Biochemist: What surface does this minibinder cover on the 2,4-dihydroxyhept-2-ene-1,7-dioic acid aldolase from Paracoccus?

Structural biologist: A mostly helical patch rich in arginine, lysine and histidine, met mainly by the binder's acidic fourth helix and its tail. All structures and outcomes here are computed predictions, not measurements.

Biochemist: The target sequence is: MRMTADFPTARAAALTGTMAKHFGHKIPVTHDDRLAVLTFEMGVARIEAQDASLHLTLEAADTESLERLRAVIESHLMRFAHREEPAPPAWTPPA

The binder starts as: SAMEEIEALLEELAARPEVQALGRRHPELFRAALRRARGLIREAREAENPEAVLEDTLDRIDEAIFSFLDDAKEPEGLYFQ

The two are predicted to dock like this:
Amino acid sequence: MRMTADFPTARAAALTGTMAKHFGHKIPVTHDDRLAVLTFEMGVARIEAQDASLHLTLEAADTESLERLRAVIESHLMRFAHREEPAPPAWTPPA
Amino acid sequence: SAMEEIEALLEELAARPEVQALGRRHPELFRAALRRARGLIREAREAENPEAVLEDTLDRIDEAIFSFLDDAKEPEGLYFQ
Repeated sequence: MRMTADFPTARAAALTGTMAKHFGHKIPVTHDDRLAVLTFEMGVARIEAQDASLHLTLEAADTESLERLRAVIESHLMRFAHREEPAPPAWTPPA
Repeated sequence: SAMEEIEALLEELAARPEVQALGRRHPELFRAALRRARGLIREAREAENPEAVLEDTLDRIDEAIFSFLDDAKEPEGLYFQ
């Protein structure tokens, strides 16, 4: 199952790097200048830095795992982006 | 100024109710996080140009406190199991 969101930010590359660094101490992470792939036990999160946004893609085996993954990714993005006072990501329905 | 903004961030994050509550439950972890954050402030103050390191310093202070939140809230596996 999959969910996606765009998250507007002036600091896309910095937030991608911060998320990759933070989670890299805890779980498998691959990261380059524009893409972080975070591999949790409940699913996989992809964070892609664009010019003025992050494109977020979450994949998990079932709805419960997908919602747990969304909660983790959203809460950490909202924390690390707090100085921009962002709105939460607008997630597509699970598919 | 850059230094005023940096110091204000740590003061604001440390004062958050969730941070304070978890700090009381895990005082050694909290003290370590604060020591790390204060070290970052000292580094920025000693930089040739604190304005040039402002955004990086703010990000690192955020990370120090938010890592403490994860470590204090998660006795293992809530995010990873």

What does the binder replacement D70Q do?

Structural biologist: It is predicted to be very damaging. D70 hydrogen-bonds to target H22 and H76 and forms a salt bridge with target R79. With glutamine, no reliable pose emerges, suggesting that the charge matters.

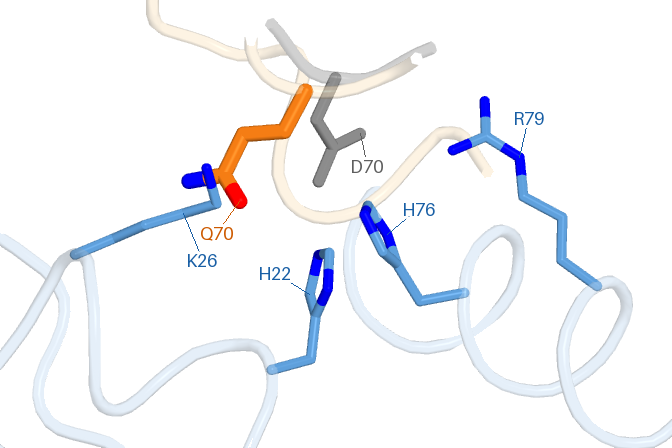
D70Q near target H22, H76 and R79, with the old side chain gray, the new one orange and target residues blue. The close-ups each come from a single predicted structure, whose polar contacts are dashed; a bond that most other predictions lack is treated as absent in the text.

Biochemist: What about L13F, F66Y and F80Y?

Structural biologist: Predicted affinity falls. Originally L13 grazes target H82, F66 rests on target R79, F80 and H82, and the binder's own F80 lies against target K26 and I27. The variant's placement is too uncertain to single out a cause.

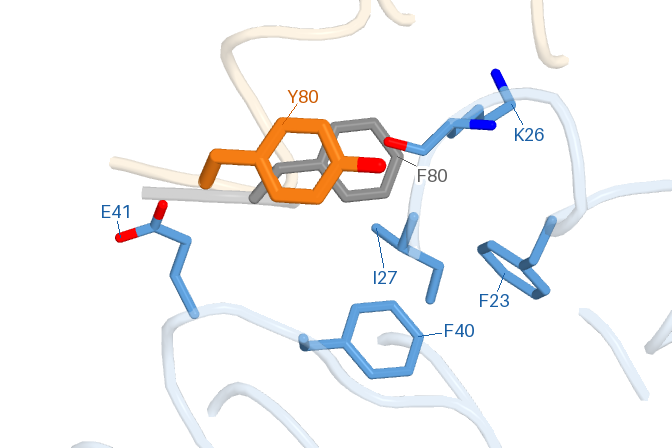
Binder F80Y near target F23, K26 and I27.

Biochemist: And L58G with L69V?

Structural biologist: The pair is predicted to be tolerated, though not kept. Glycine gives up most of the packing on target R83, position 69 still skims target R79, and binder F80 gains target V72. A large side chain at 58 seems dispensable.

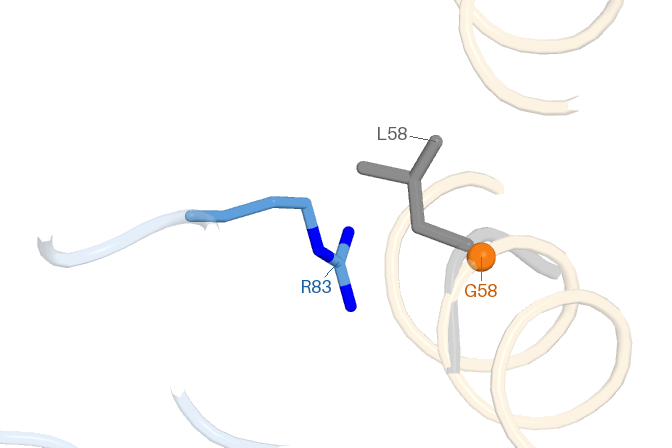
L58G beside target R83.

Biochemist: How do E55I and F80R fare?

Structural biologist: The predicted effect is strongly negative, with no dependable pose. Isoleucine cannot make E55's salt bridges to target R11 and R83, and arginine puts positive charge where binder F80 meets target K26. Either could be responsible.

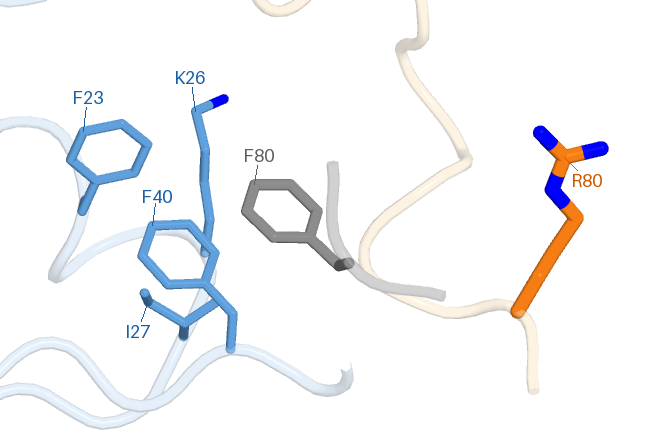
Binder F80R near target F23, K26 and I27.

Biochemist: R16Y with Q81I?

Structural biologist: Predicted affinity is essentially unchanged, and the starting sequence stays. R16's hydrogen bond to target H82 and Q81's packing on target E41 both disappear, so neither looks essential.

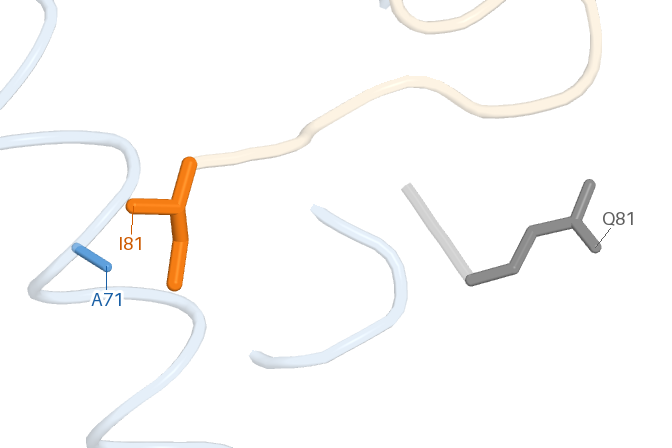
Q81I near target A71.

Biochemist: What happens with D70Y and Q81R?

Structural biologist: They are predicted to be damaging. The pose shifts: tyrosine leaves the aspartate's polar partners for target R11, A14, L15, T18 and F80, while R81 finds no lasting contact. The new packing apparently fails to compensate.

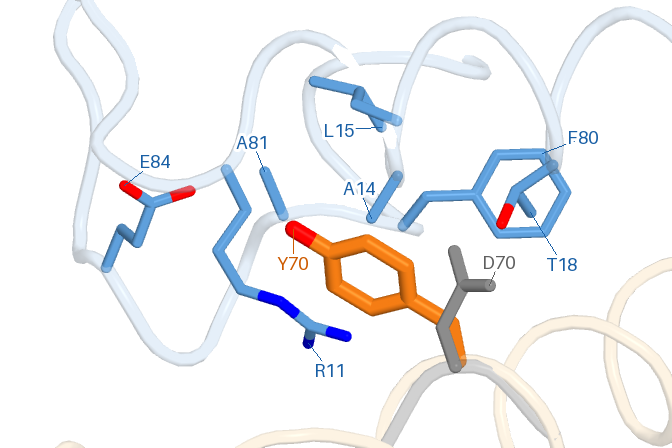
D70Y near target R11, A14, L15, T18 and F80.

Biochemist: And L9N with L69V?

Structural biologist: Predicted affinity rises, making this the working design. Leucine 9 packs on target R83, whereas asparagine only brushes it and H82; position 69 remains peripheral. E55 also loses its bridge to target R83, so the contacts don't explain the gain.

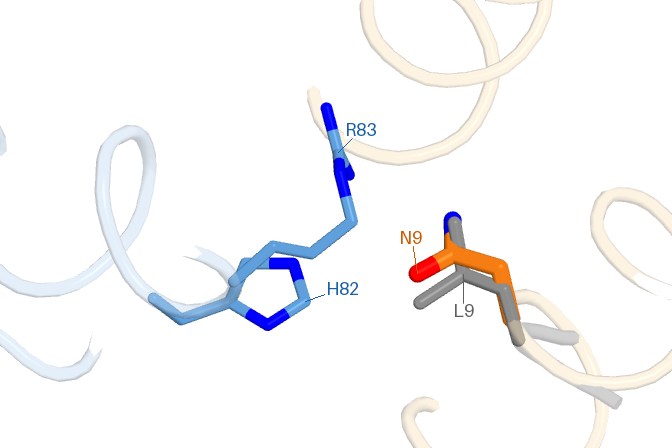
L9N beside target H82 and R83.

Biochemist: From there, R16N, D62A and V69L?

Structural biologist: The predicted effect is sharply negative. Alanine packs on target F80 but forfeits D62's hydrogen bond to target H82 and salt bridge to R83. Position 16 also releases that histidine, but it does so harmlessly in an earlier step, so I suspect D62A.

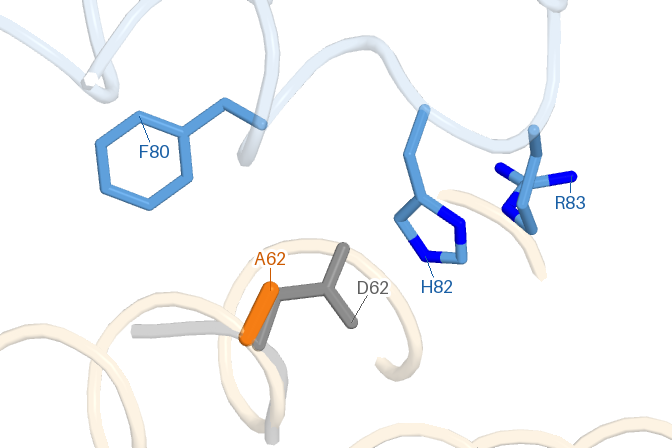
D62A beside target F80, H82 and R83.

Biochemist: What of E7R, L58M and R60Q?

Structural biologist: They are predicted to be advantageous, and all three carry forward. Glutamine removes a positive charge near target K21, plausibly easing repulsion. Methionine keeps the packing on target R83, and position 7 stays off the interface. L13 now packs on target H82, and E55 regains its bridge to target R83.

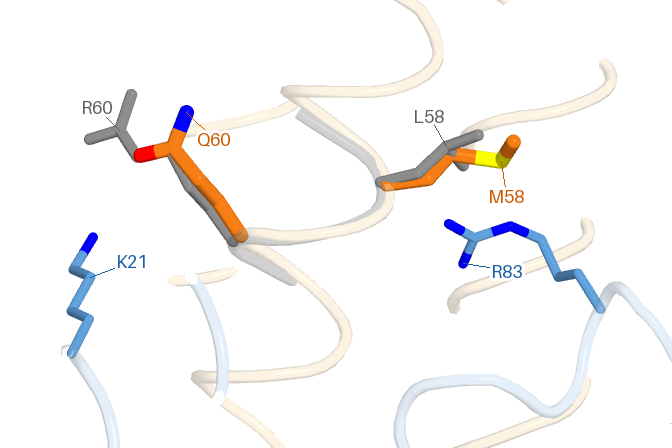
L58M and R60Q with target R83 and K21.

Biochemist: Next, A8G, N9H and Y79K?

Structural biologist: Predicted affinity falls steeply. Lysine abandons Y79's packing on target K26, and L13 slips off target H82. Contacts at 8 and 9 hardly change, though glycine may weaken the first helix.

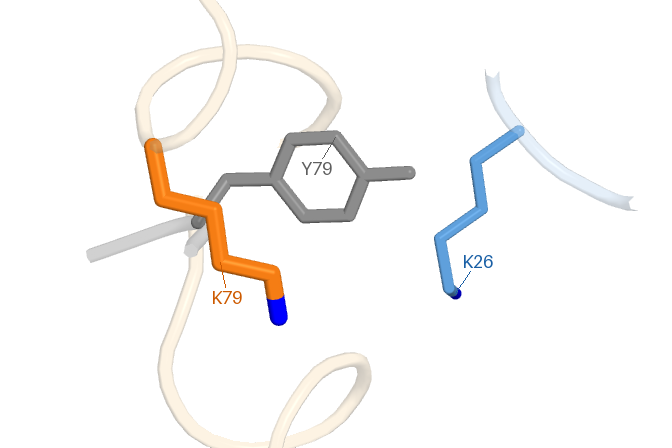
Y79K near target K26.

Biochemist: S67E with K73R?

Structural biologist: That is predicted to be highly damaging. Serine hydrogen-bonds to target H22, while the longer glutamate merely grazes H22 and K26. Position 73 stays positive beside target R79. Evidently, added acid doesn't automatically suit this basic surface.

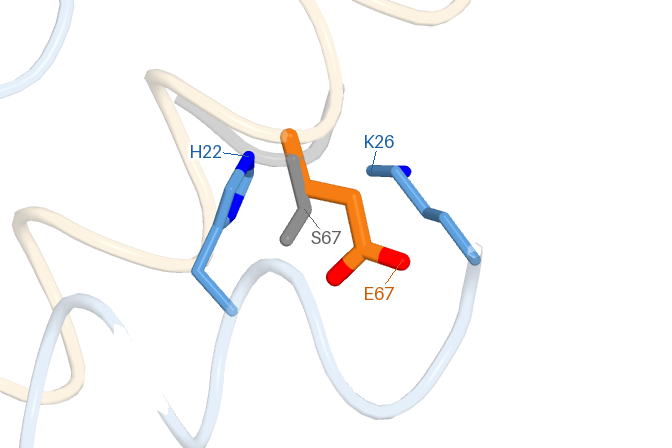
S67E near target H22 and K26.

Biochemist: And L54K alone?

Structural biologist: The predicted effect is positive, so it joins the working design. Neither side chain holds a steady target contact, so the benefit is presumably indirect. Elsewhere, E74 gains a salt bridge to target K26, and R16 loses its bond to target H82.

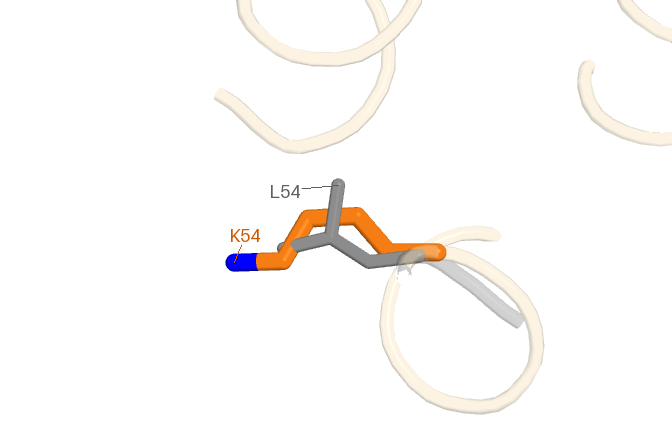
L54K, with no target residue close enough to draw.

Biochemist: What do D59E and F66Y do?

Structural biologist: Predicted affinity falls a long way. D59 bridges target R11 and R83, but glutamate keeps only R11. Tyrosine preserves the packing on target R79 and F80. The tail gains contacts, yet E55 and E74 each lose a bridge, hinting that acid length matters.

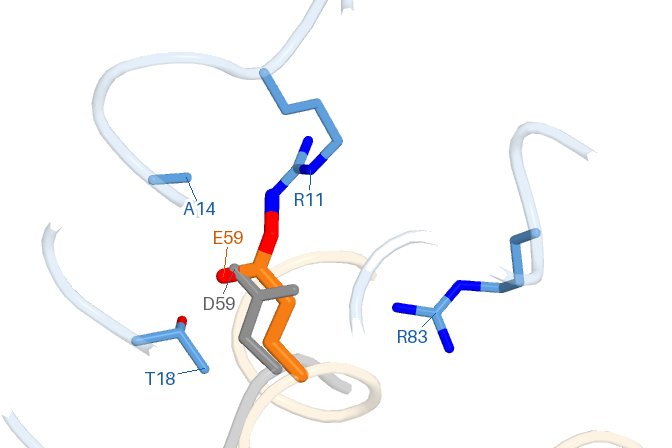
D59E near target R11 and R83.

Biochemist: And D59P with Q81R?

Structural biologist: These are predicted to be severely damaging. Proline loses both of D59's salt bridges and may distort the helix. Position 81 trades a backbone hydrogen bond with target R79 for packing on target E41. Again, E55 and E74 each lose a bridge.

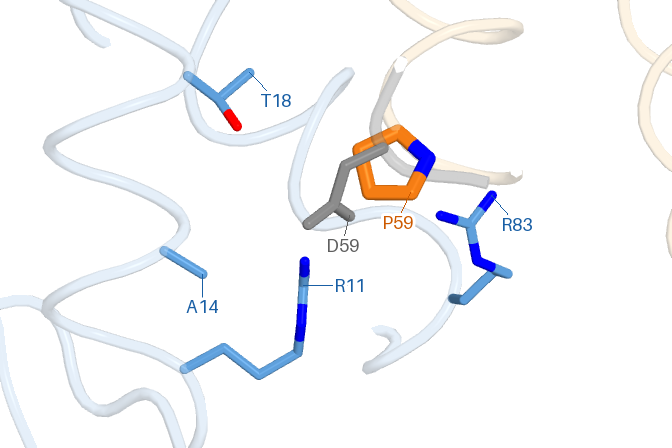
D59P near target R11, T18 and R83.

Biochemist: How about D62E and E63L?

Structural biologist: The predicted effect is heavily negative. E62 retains the bonds to target H82 and R83 but leaves target F80. Leucine spreads onto target T18 and K21 but cannot make E63's hydrogen bond to target H22. Nonpolar contact seems a poor substitute, though neither replacement is isolated.

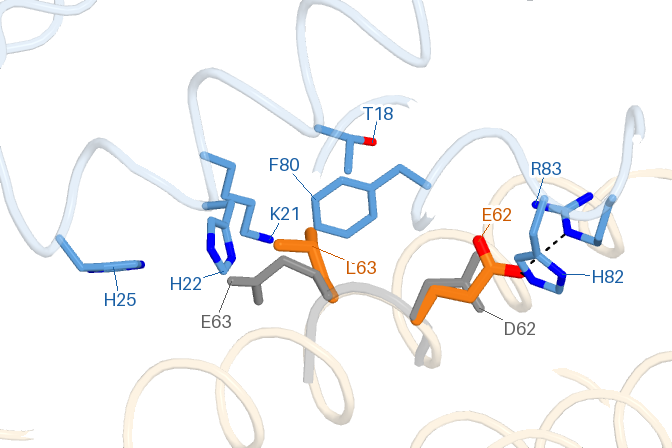
E63L and D62E near target K21, H22, F80, H82 and R83.

Biochemist: K73Y with P75M?

Structural biologist: Predicted affinity rises, and both are kept, although neither new residue steadily touches the target and Y79 leaves target K26. Tyrosine removes a positive charge beside target R79, and replacing proline may steady the helix. Either could contribute.

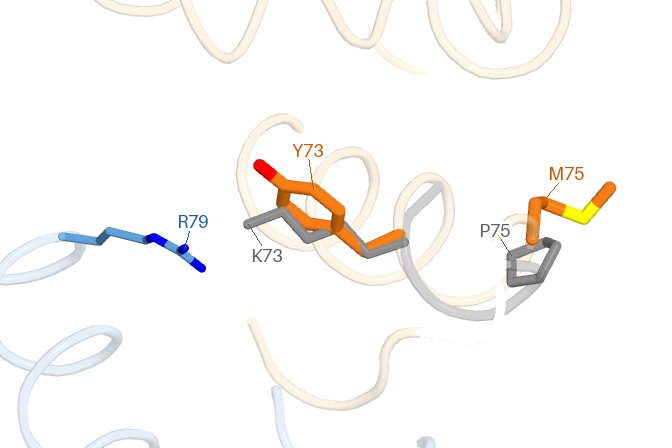
K73Y and P75M with target R79.

Biochemist: What about D62T and E63Y?

Structural biologist: They are predicted to be damaging. Threonine still hydrogen-bonds to target H82 but loses the bridge to R83. Tyrosine packs more broadly without E63's bond to target H22. S67 also loses that histidine and D71 loses target K26, so a thinner polar network is the likely cost.

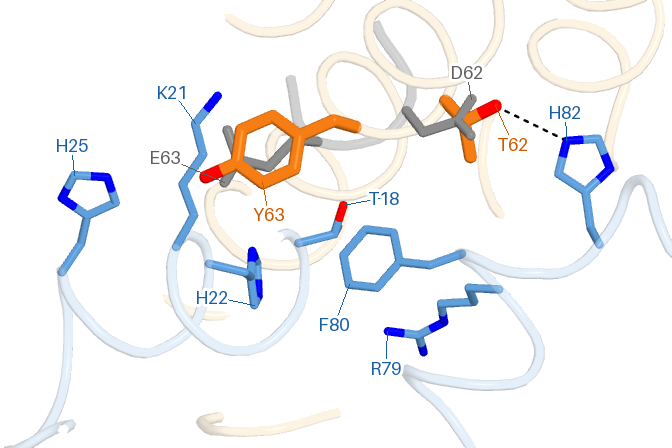
E63Y and D62T near target K21, H22, F80 and H82.

Biochemist: And E55Q with S67N?

Structural biologist: Predicted affinity falls sharply. Neutral glutamine gives up E55's bridges to target R11 and R83. Asparagine preserves serine's hydrogen bond to target H22, but E63 loses its own and pairs with target K21. Either change may be costly.

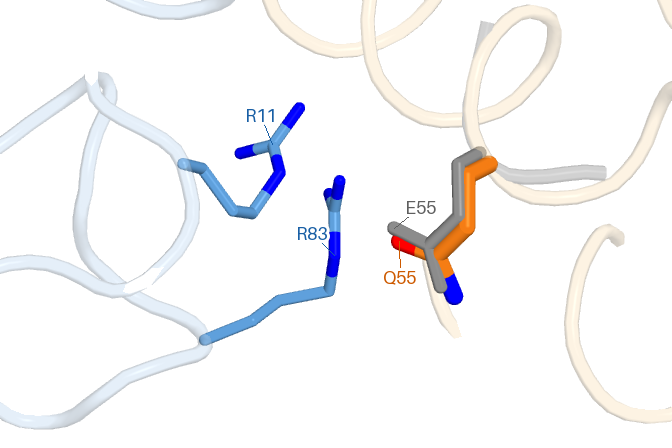
E55Q near target R11 and R83.

Biochemist: Which design comes out best?

Structural biologist: The one carrying E7R, L9N, L54K, L58M, R60Q, L69V, K73Y and P75M. It has a confidently modelled interface and is predicted to be far better than the start.

Its sequence is: SAMEEIRANLEELAARPEVQALGRRHPELFRAALRRARGLIREAREAENPEAVKEDTMDQIDEAIFSFVDDAYEMEGLYFQ

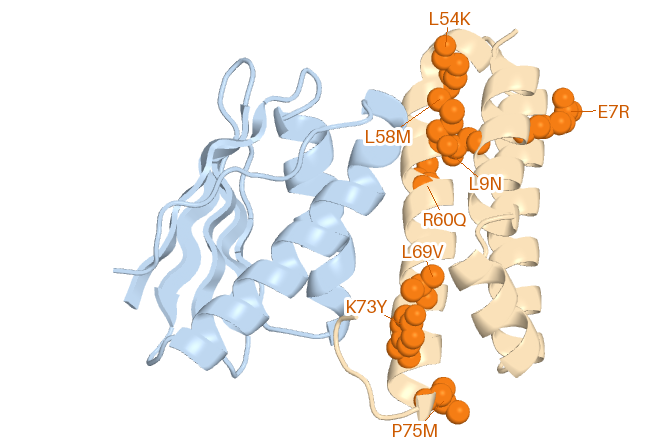
The final complex, target pale blue and binder pale orange, with side chains that differ from the start as orange spheres.

Biochemist: So what does this target want?

Structural biologist: The predictions favor an acidic helix face with closely fitted side chains. Binder E55 and D59 pair with target R11 and R83, D62 with target H82 and R83, and D70 with target H22, H76 and R79. Binder E63 and the small, polar S67 hydrogen-bond to target H22, while D71 and E74 meet target K26.

Phenylalanines supply much of the packing: binder F66 against target R79 and F80, and binder F80 against target F23, K26, I27, F40 and V72.

The gains come around that core, and the predictions favor neutral residues at binder positions 60 and 73, near target K21 and R79. They argue against neutralizing the central acids, lengthening D59 or D62, or trading hydrogen bonds for bulk, although most of that evidence comes from combined replacements.